# Shaping a minibinder against GreA

The surface of interest on GreA, a bacterial transcription elongation factor, is a patchwork of strands, short helices and loops, where nonpolar side chains and prolines sit among serines and acidic residues. The binder was a helical protein of 64 residues. All structures and binding effects described here came from computation, not from laboratory measurement.

Target sequence: MADPKKFYLTKKGLEDLKKEYETLKGLRSAKIKGESPKLWESEDLNPEYLSFQEDLEFLETRLAELENVLDNFSLIEKPSKDKLGVVDLGATVTVQVDGAKDEFVVVGTLEANPALGKISDESPVGHALLGSKVGDEIIVSSPVKTIYKIKKIKYG

Starting binder: QSPLIYEFEEALEELENRPGGPRQAKELVRRIERYLRDSKDISEEDEKEARKMLRLLQLYYLPQ

Folding the sequences together gives this model.
């Protein structure tokens, strides 16, 4: 047996997943009550029954995924005052890269979102940023050699 | 402009929208690297776009 994976979540991310979980539980309950095929009818190959089973299967899969996360998470919290100068989960990091400034938030993989500038701590860049300080240069070689110079670190 | 650039963009969008995991991201990197290495007369704009996609994969989709 392998140890369960820990999922690092912000407080907001946890709240959002809990809301999704409750919503999907309600949807599953409503679908069973409103769309359940009659059990005494022998229509296992009925297209409506098969589609209903596929919809339930998708809901159950997502619910199981959410249950696993909710049972195995760790919250990302603001570090102690003496560690605010070091990149850790939850840090907003301003970098200089290719002659321009960019900004990333280092998050757990479940909250990674390119459109919001949220990078996973498990990505090559996110991992390389962990533990860095203002003034450090981080080199990430693959797939493209890229040099990130740390300009600013901020928490929440 | 190259049809391959559009194919790479679609593959990247698919990673954003579906759980493909590290395998699909690594495969896309290989496709883009092959394109950059083996294609003749790549326009400057297409080369820049391909390298931009490699950086997005490095930032968001590849494991360390």
């Amino acid at each position: 047996m392998a140890d369960p994976k820990k999922f690092y979540l912000t407080k907001k991310g946890l709240e959002d997943l809990k809301k999704e979980y409750e919503t999907l539980k309600g949807l599953r309950s409503a679908k069973i009550k409103g769309e359940s095929p009659k059990l005494w009818e022998s229509e296992d190959l009925n297209p409506e029954y098969l589609s209903f089973q596929e919809d339930l299967e998708f809901l159950e899969t997502r619910l199981a995924e959410l249950e696993n996360v909710l049972d195995n998470f760790s919250l990302i919290e603001k570090p102690s005052k003496d560690k605010l100068g070091v990149v850790d989960l939850g840090a907003t990091v301003t970098v200089q890269v290719d002659g321009a400034k960019d900004e990333f938030v280092v998050v757990g993989t479940l909250e990674a979102n390119p459109a919001l500038g949220k990078i996973s701590d498990e990505s090559p860049v996110g991992h390389a940023l962990l533990g860095s300080k203002v003034g450090d240069e981080i080199i990430v070689s693959s797939p493209v050699k890229t040099i990130y110079k740390i300009k600013k670190i901020k928490y929440g | 402009q190259s049809p391959l650039i559009y194919e790479f963009e679609e593959a990247l969008e698919e990673l954003e929208n579906r759980p493909g995991g590290p395998r699909q991201a690594k495969e896309l990197v290989r496709r883009i690297e092959r394109y950059l290495r083996d294609s003749k007369d790549i326009s400057e704009e297409d080369e820049k776009e391909a390298r931009k996609m490699l950086r997005l994969l490095q930032l968001y989709y590849l494991p360390q």

Substitutions always refer to the binder. The starting design, for which the model could not settle on a bound position, served as the first lead.

## Variant 1: Q58A/Y61P

Q58 in helix 3 and Y61 in the following loop had no reliable contacts to assign. In summary, Q58A/Y61P was a large predicted improvement and became the current lead. A58 nestled against the target's P124 and P143 and formed a backbone-to-backbone hydrogen bond with V125, while P61 met target S120. The small alanine may have let the backbones approach, although either substitution could have driven the gain.

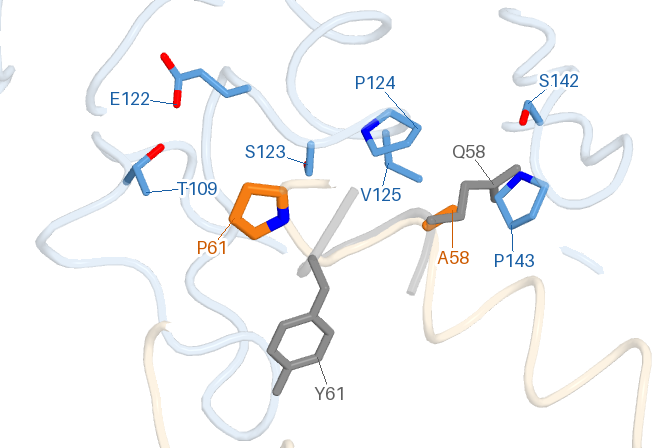
Q58A/Y61P near target T109, P124, V125 and P143, with old side chains gray, new ones orange and target residues blue. Only one of the repeated predictions is pictured each time, with dashes for its possible hydrogen bonds; the text goes by what most predictions agree on, which may be fewer bonds.

## Variant 2: E16W/L54M/P61H

E16 in helix 1 touched target A115, L54 in helix 3 lay against P143 and V144, and P61 met S120. For binding, the combination was predicted to be beneficial, and it became the current lead. W16 covered the target's P114 as well as A115, M54 kept leucine's partners, and H61 switched to T109 and E122. Binder R51 also reached target V144. Broad rings suit exposed prolines and histidine suits polar neighbors, but the individual contributions were unresolved.

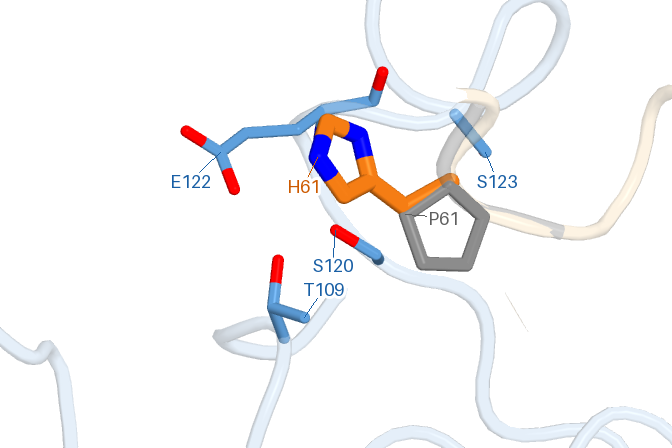
P61H with target T109, S120, E122 and S123.

## Variant 3: A58G/L59F/Y60R

A58 held the backbone hydrogen bond, L59 sat among the target's F104, P114, I119 and V125, and Y60 leaned on P114. The model indicated a much weaker interface, with no dependable placement. Glycine may have loosened the helix, phenylalanine crowded the nonpolar pocket, or arginine made a poor cover for proline.

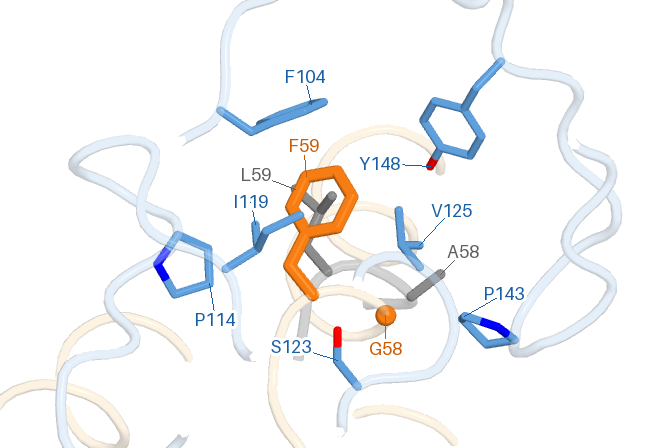
L59F and A58G with target F104, P114, I119, V125 and P143.

## Variant 4: E33N/R51G/R55E

E33 in helix 2 grazed target P143. In helix 3, R51 touched V144, while R55 lay against T146 and formed a salt bridge with D98. The predicted result was a major setback, leaving the binding geometry uncertain. Glutamate at 55 would plausibly repel the target's D98, and glycine could also have destabilized helix 3.

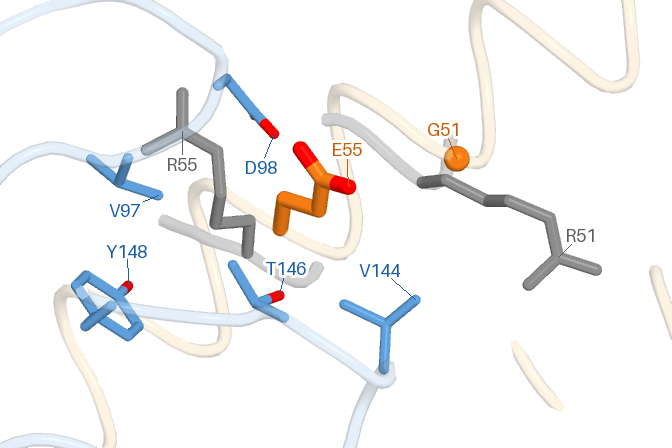
R55E and R51G, overlaid on the earlier design's pose, with target D98, V144 and T146.

## Variant 5: W16E/V29A/R55K

W16 covered target P114 and A115, V29 in helix 2 touched P143, and R55 paired with D98. For binding, these substitutions were computed to be strongly detrimental, and no trustworthy complex emerged. Lysine's positive charge was not enough to preserve the interface, but the simultaneous loss of nonpolar surface at 16 and 29 prevented a verdict on lysine itself.

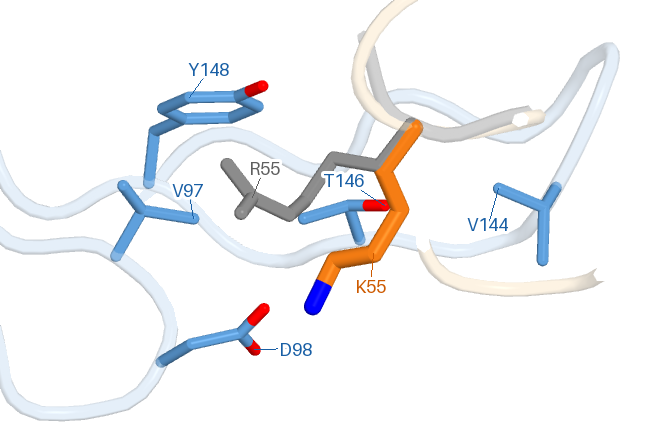
R55K, overlaid on the earlier design's pose, with target V97, D98 and T146.

## Variant 6: M54L/H61P

M54 rested on the target's P143 and V144, and H61 on T109 and E122. The model predicted that reverting both weakened the interface. L54 kept the same partners, while P61 retained T109 but exchanged E122 for S120. With W16 still present, the decline suggested that methionine, histidine or both had contributed to the earlier gain.

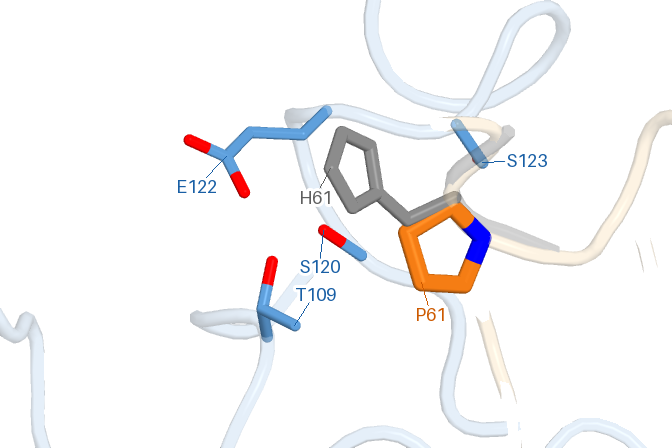
H61P with target T109, S120, E122 and S123.

## Variant 7: M54Q/A58V

Both M54 and A58 touched target P143, with V144 and P124 as their respective other neighbors. Overall, the pair was a large predicted setback, and the binder lost its defined position. Glutamine brought a polar amide to a nonpolar patch, while branched valine may have obstructed the backbone's approach to target V125.

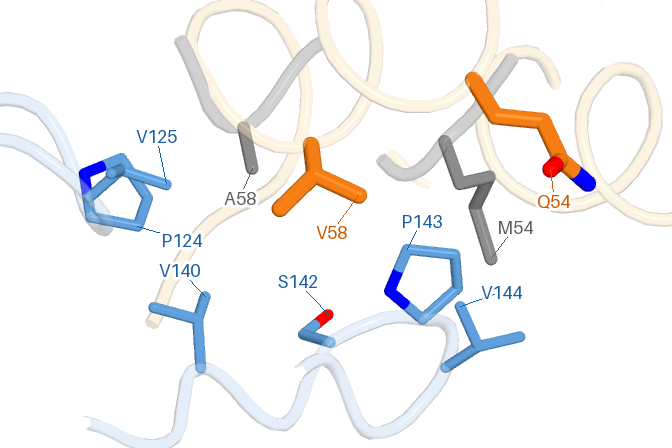
A58V and M54Q with target P124, V125, P143 and V144.

## Variant 8: A58P/Y60L

A58 lay between target P124 and P143, and Y60 against P114. The expected effect on binding was strongly detrimental. P58 kept the hydrogen bond to target V125 but traded P124 for V144, and L60 still touched P114. Elsewhere, binder A25, V29 and H61 gained contacts with target P143, V144 and S123, respectively, while W16 lost P114 and A115, and R51 lost V144. This rearrangement suggested a shifted binder, perhaps because proline distorted helix 3.

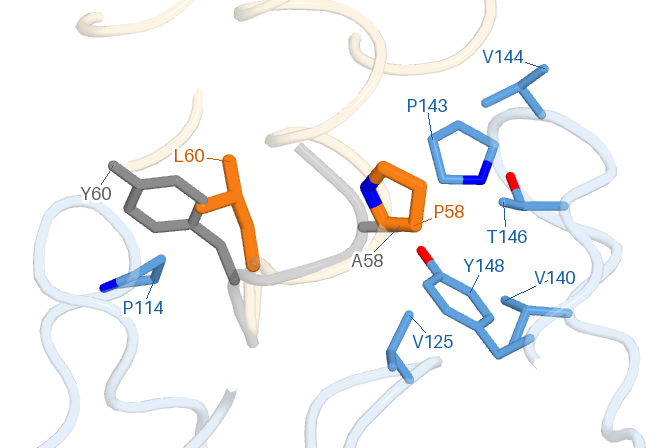
A58P/Y60L with target P114, V125, P143 and V144.

## Variant 9: L28I/H61P/L62P

L28 in helix 2 had no persistent target partner. In the terminal loop, H61 touched target T109 and E122, and L62 touched P124 and P143. According to the model, the interface weakened sharply, and its geometry became unreliable. Proline at 61 had been compatible with docking before, so the adjacent second proline or altered internal packing at 28 may have compounded the change.

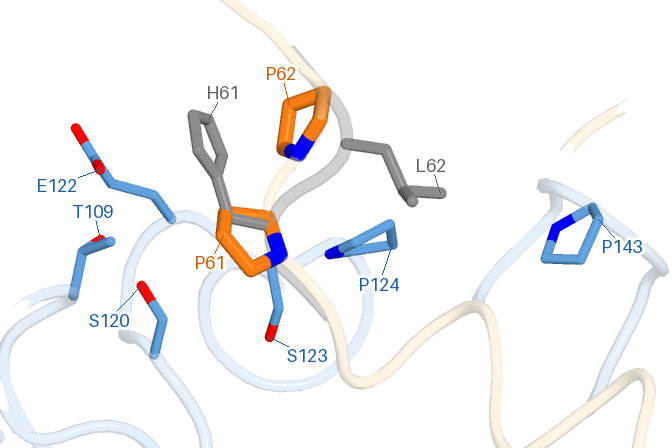
H61P and L62P with target T109, E122, P124 and P143.

## Variant 10: R55M/Y60W/H61N

R55 bridged to target D98, Y60 covered P114, and H61 met T109 and E122. In sum, this was a severe predicted setback, without a credible bound arrangement. Methionine could not form the salt bridge, although the bulkier ring at 60 or the loss of histidine might have mattered as much.

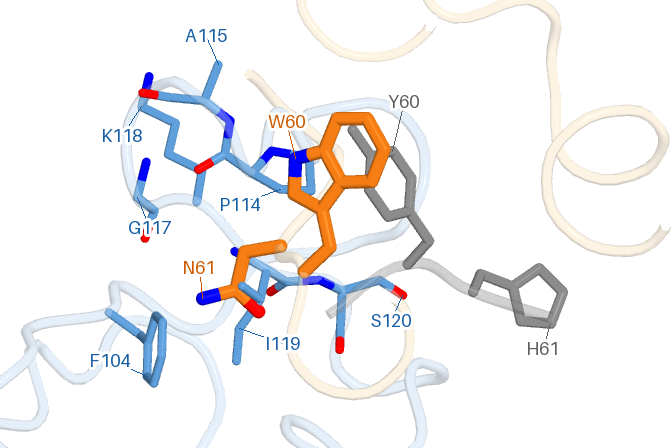
H61N and Y60W, overlaid on the earlier design's pose, with target F104, P114, I119 and S120.

## Variant 11: L28I/M54L/H61L

L28 made no steady contact, M54 touched target P143 and V144, and H61 touched T109 and E122. For binding, the trio was predicted to be highly detrimental, and docking became uncertain. L54 had previously allowed a defined complex, which cast suspicion on nonpolar L61 beside the target's acidic E122, or on I28 within the binder.

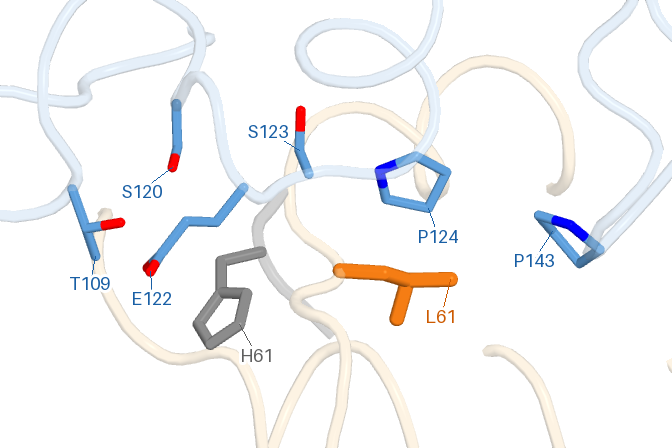
H61L with target T109, S120, E122 and S123.

## Variant 12: P19Q/Y60F

P19, in the loop after helix 1, had no lasting target contact, and Y60 lay against target P114. The model predicted a stronger interface, and this variant became the current lead. F60 kept the P114 contact, while Q19 remained without a partner. Removing the hydroxyl may have suited a nonpolar setting, or Q19 may have relaxed the loop. The unchanged contacts did not distinguish these explanations.

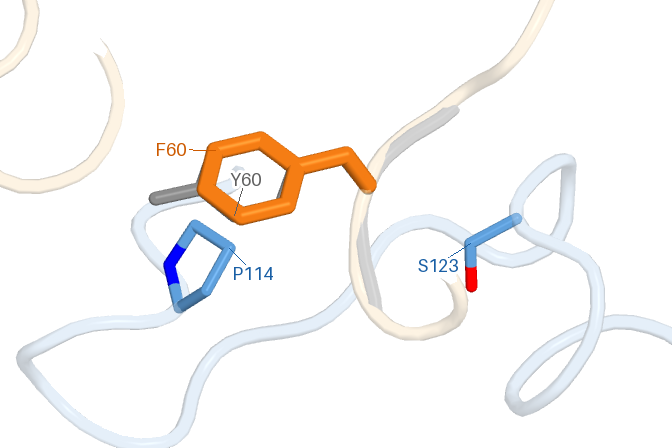
Y60F with target P114 and S123.

## Variant 13: V29I/M54L/L59V

V29 touched target P143, M54 touched P143 and V144, and L59 occupied the pocket formed by F104, P114, I119 and V125. On balance, the prediction was a setback. All three replacements kept their partners, and binder R55 added packing against target V97 and D98. The contacts therefore did not explain the decline, though the shorter valine may have filled the pocket less snugly.

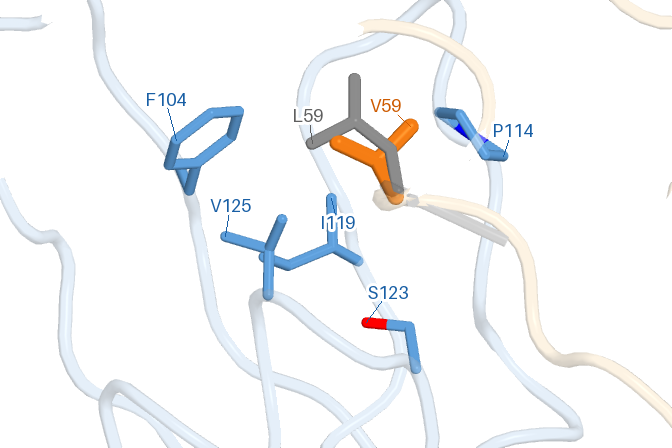
L59V with target F104, P114, I119 and V125.

## Variant 14: L59V/H61P

L59 filled the same pocket, and H61 lay beside target T109 and E122. For modelled binding, this pair was strongly detrimental. V59 retained leucine's neighbors, but P61 touched only target S120. A looser pocket fit and the loss of histidine's contacts may have reinforced each other.

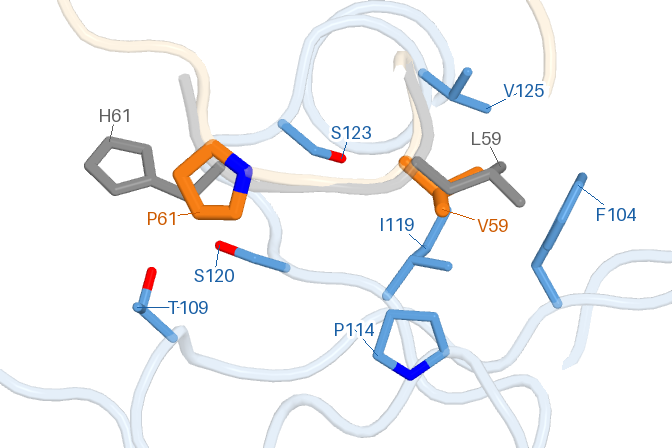
L59V/H61P with target F104, T109, P114, I119, S120 and V125.

## Variant 15: L59V/F60Y/H61P

Along with pocket residue L59 and H61 beside target T109 and E122, this variant changed F60, which covered P114. The model again pointed to a far weaker interface. V59 and Y60 kept their partners, and P61 met target S120 and E122. Binder R55 gained packing against target V97 and D98, but A58 lost P143. Restoring tyrosine did not rescue L59V/H61P, suggesting that the pair itself fitted poorly.

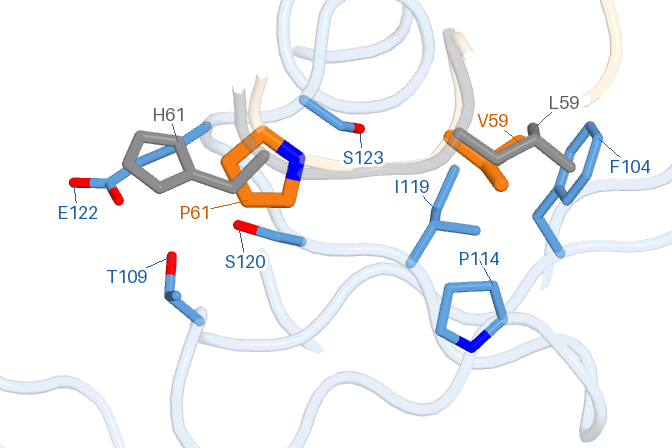
L59V and H61P with target F104, P114, I119, S120 and E122.

## Variant 16: W16M/A58W

W16 spanned target P114 and A115, while A58 sat against P124 and P143 and hydrogen-bonded to V125. The predicted outcome was a large setback, with no well-defined complex. Tryptophan was probably too bulky for such a close backbone approach, although losing the ring at 16 may also have contributed.

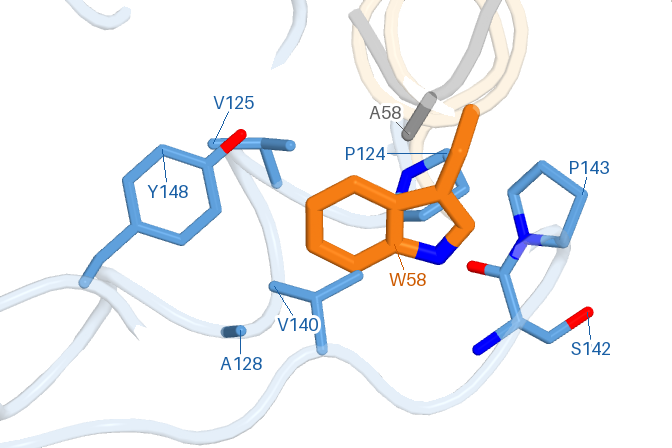
A58W, overlaid on the earlier design's pose, with target P124, V125, S142 and P143.

## What the target favored

Variant 12 was the best design overall, carrying E16W/P19Q/L54M/Q58A/Y60F/Y61H relative to the start. Its predicted binding was far better, and its interface was modelled with confidence.

Final binder: QSPLIYEFEEALEELWNRQGGPRQAKELVRRIERYLRDSKDISEEDEKEARKMMRLLALFHLPQ

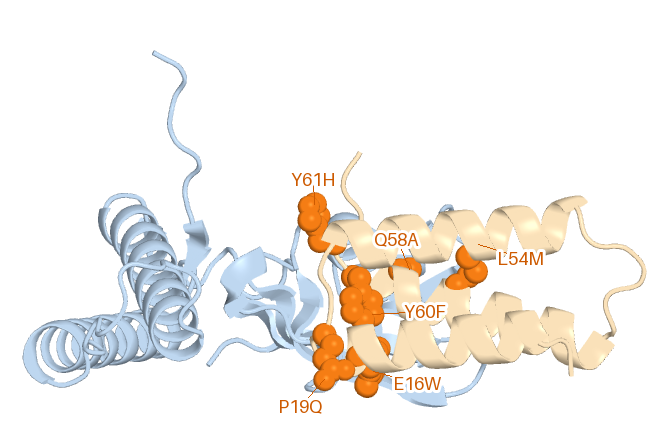
The final complex, with the target pale blue, the binder pale orange and side chains that differ from the start as orange spheres.

The predictions favored an interface centered on helix 3 and the following loop. Small A58 fitted against the target's P124 and P143 while bonding to the V125 backbone, and L59 filled the pocket of F104, P114, I119 and V125. Nonpolar M54, V29 and L62 covered the target's P143, V144 and P124, while aromatic W16 and F60 flanked P114. The polar positions favored R55 opposite target D98 and H61 beside T109 and E122.

The predictions argued against glycine, proline or larger residues at 58, smaller or bulkier residues at 59, a polar amide at 54, and replacing R55 or H61. Because substitutions always came in groups, these preferences remained inferences about a computed interface.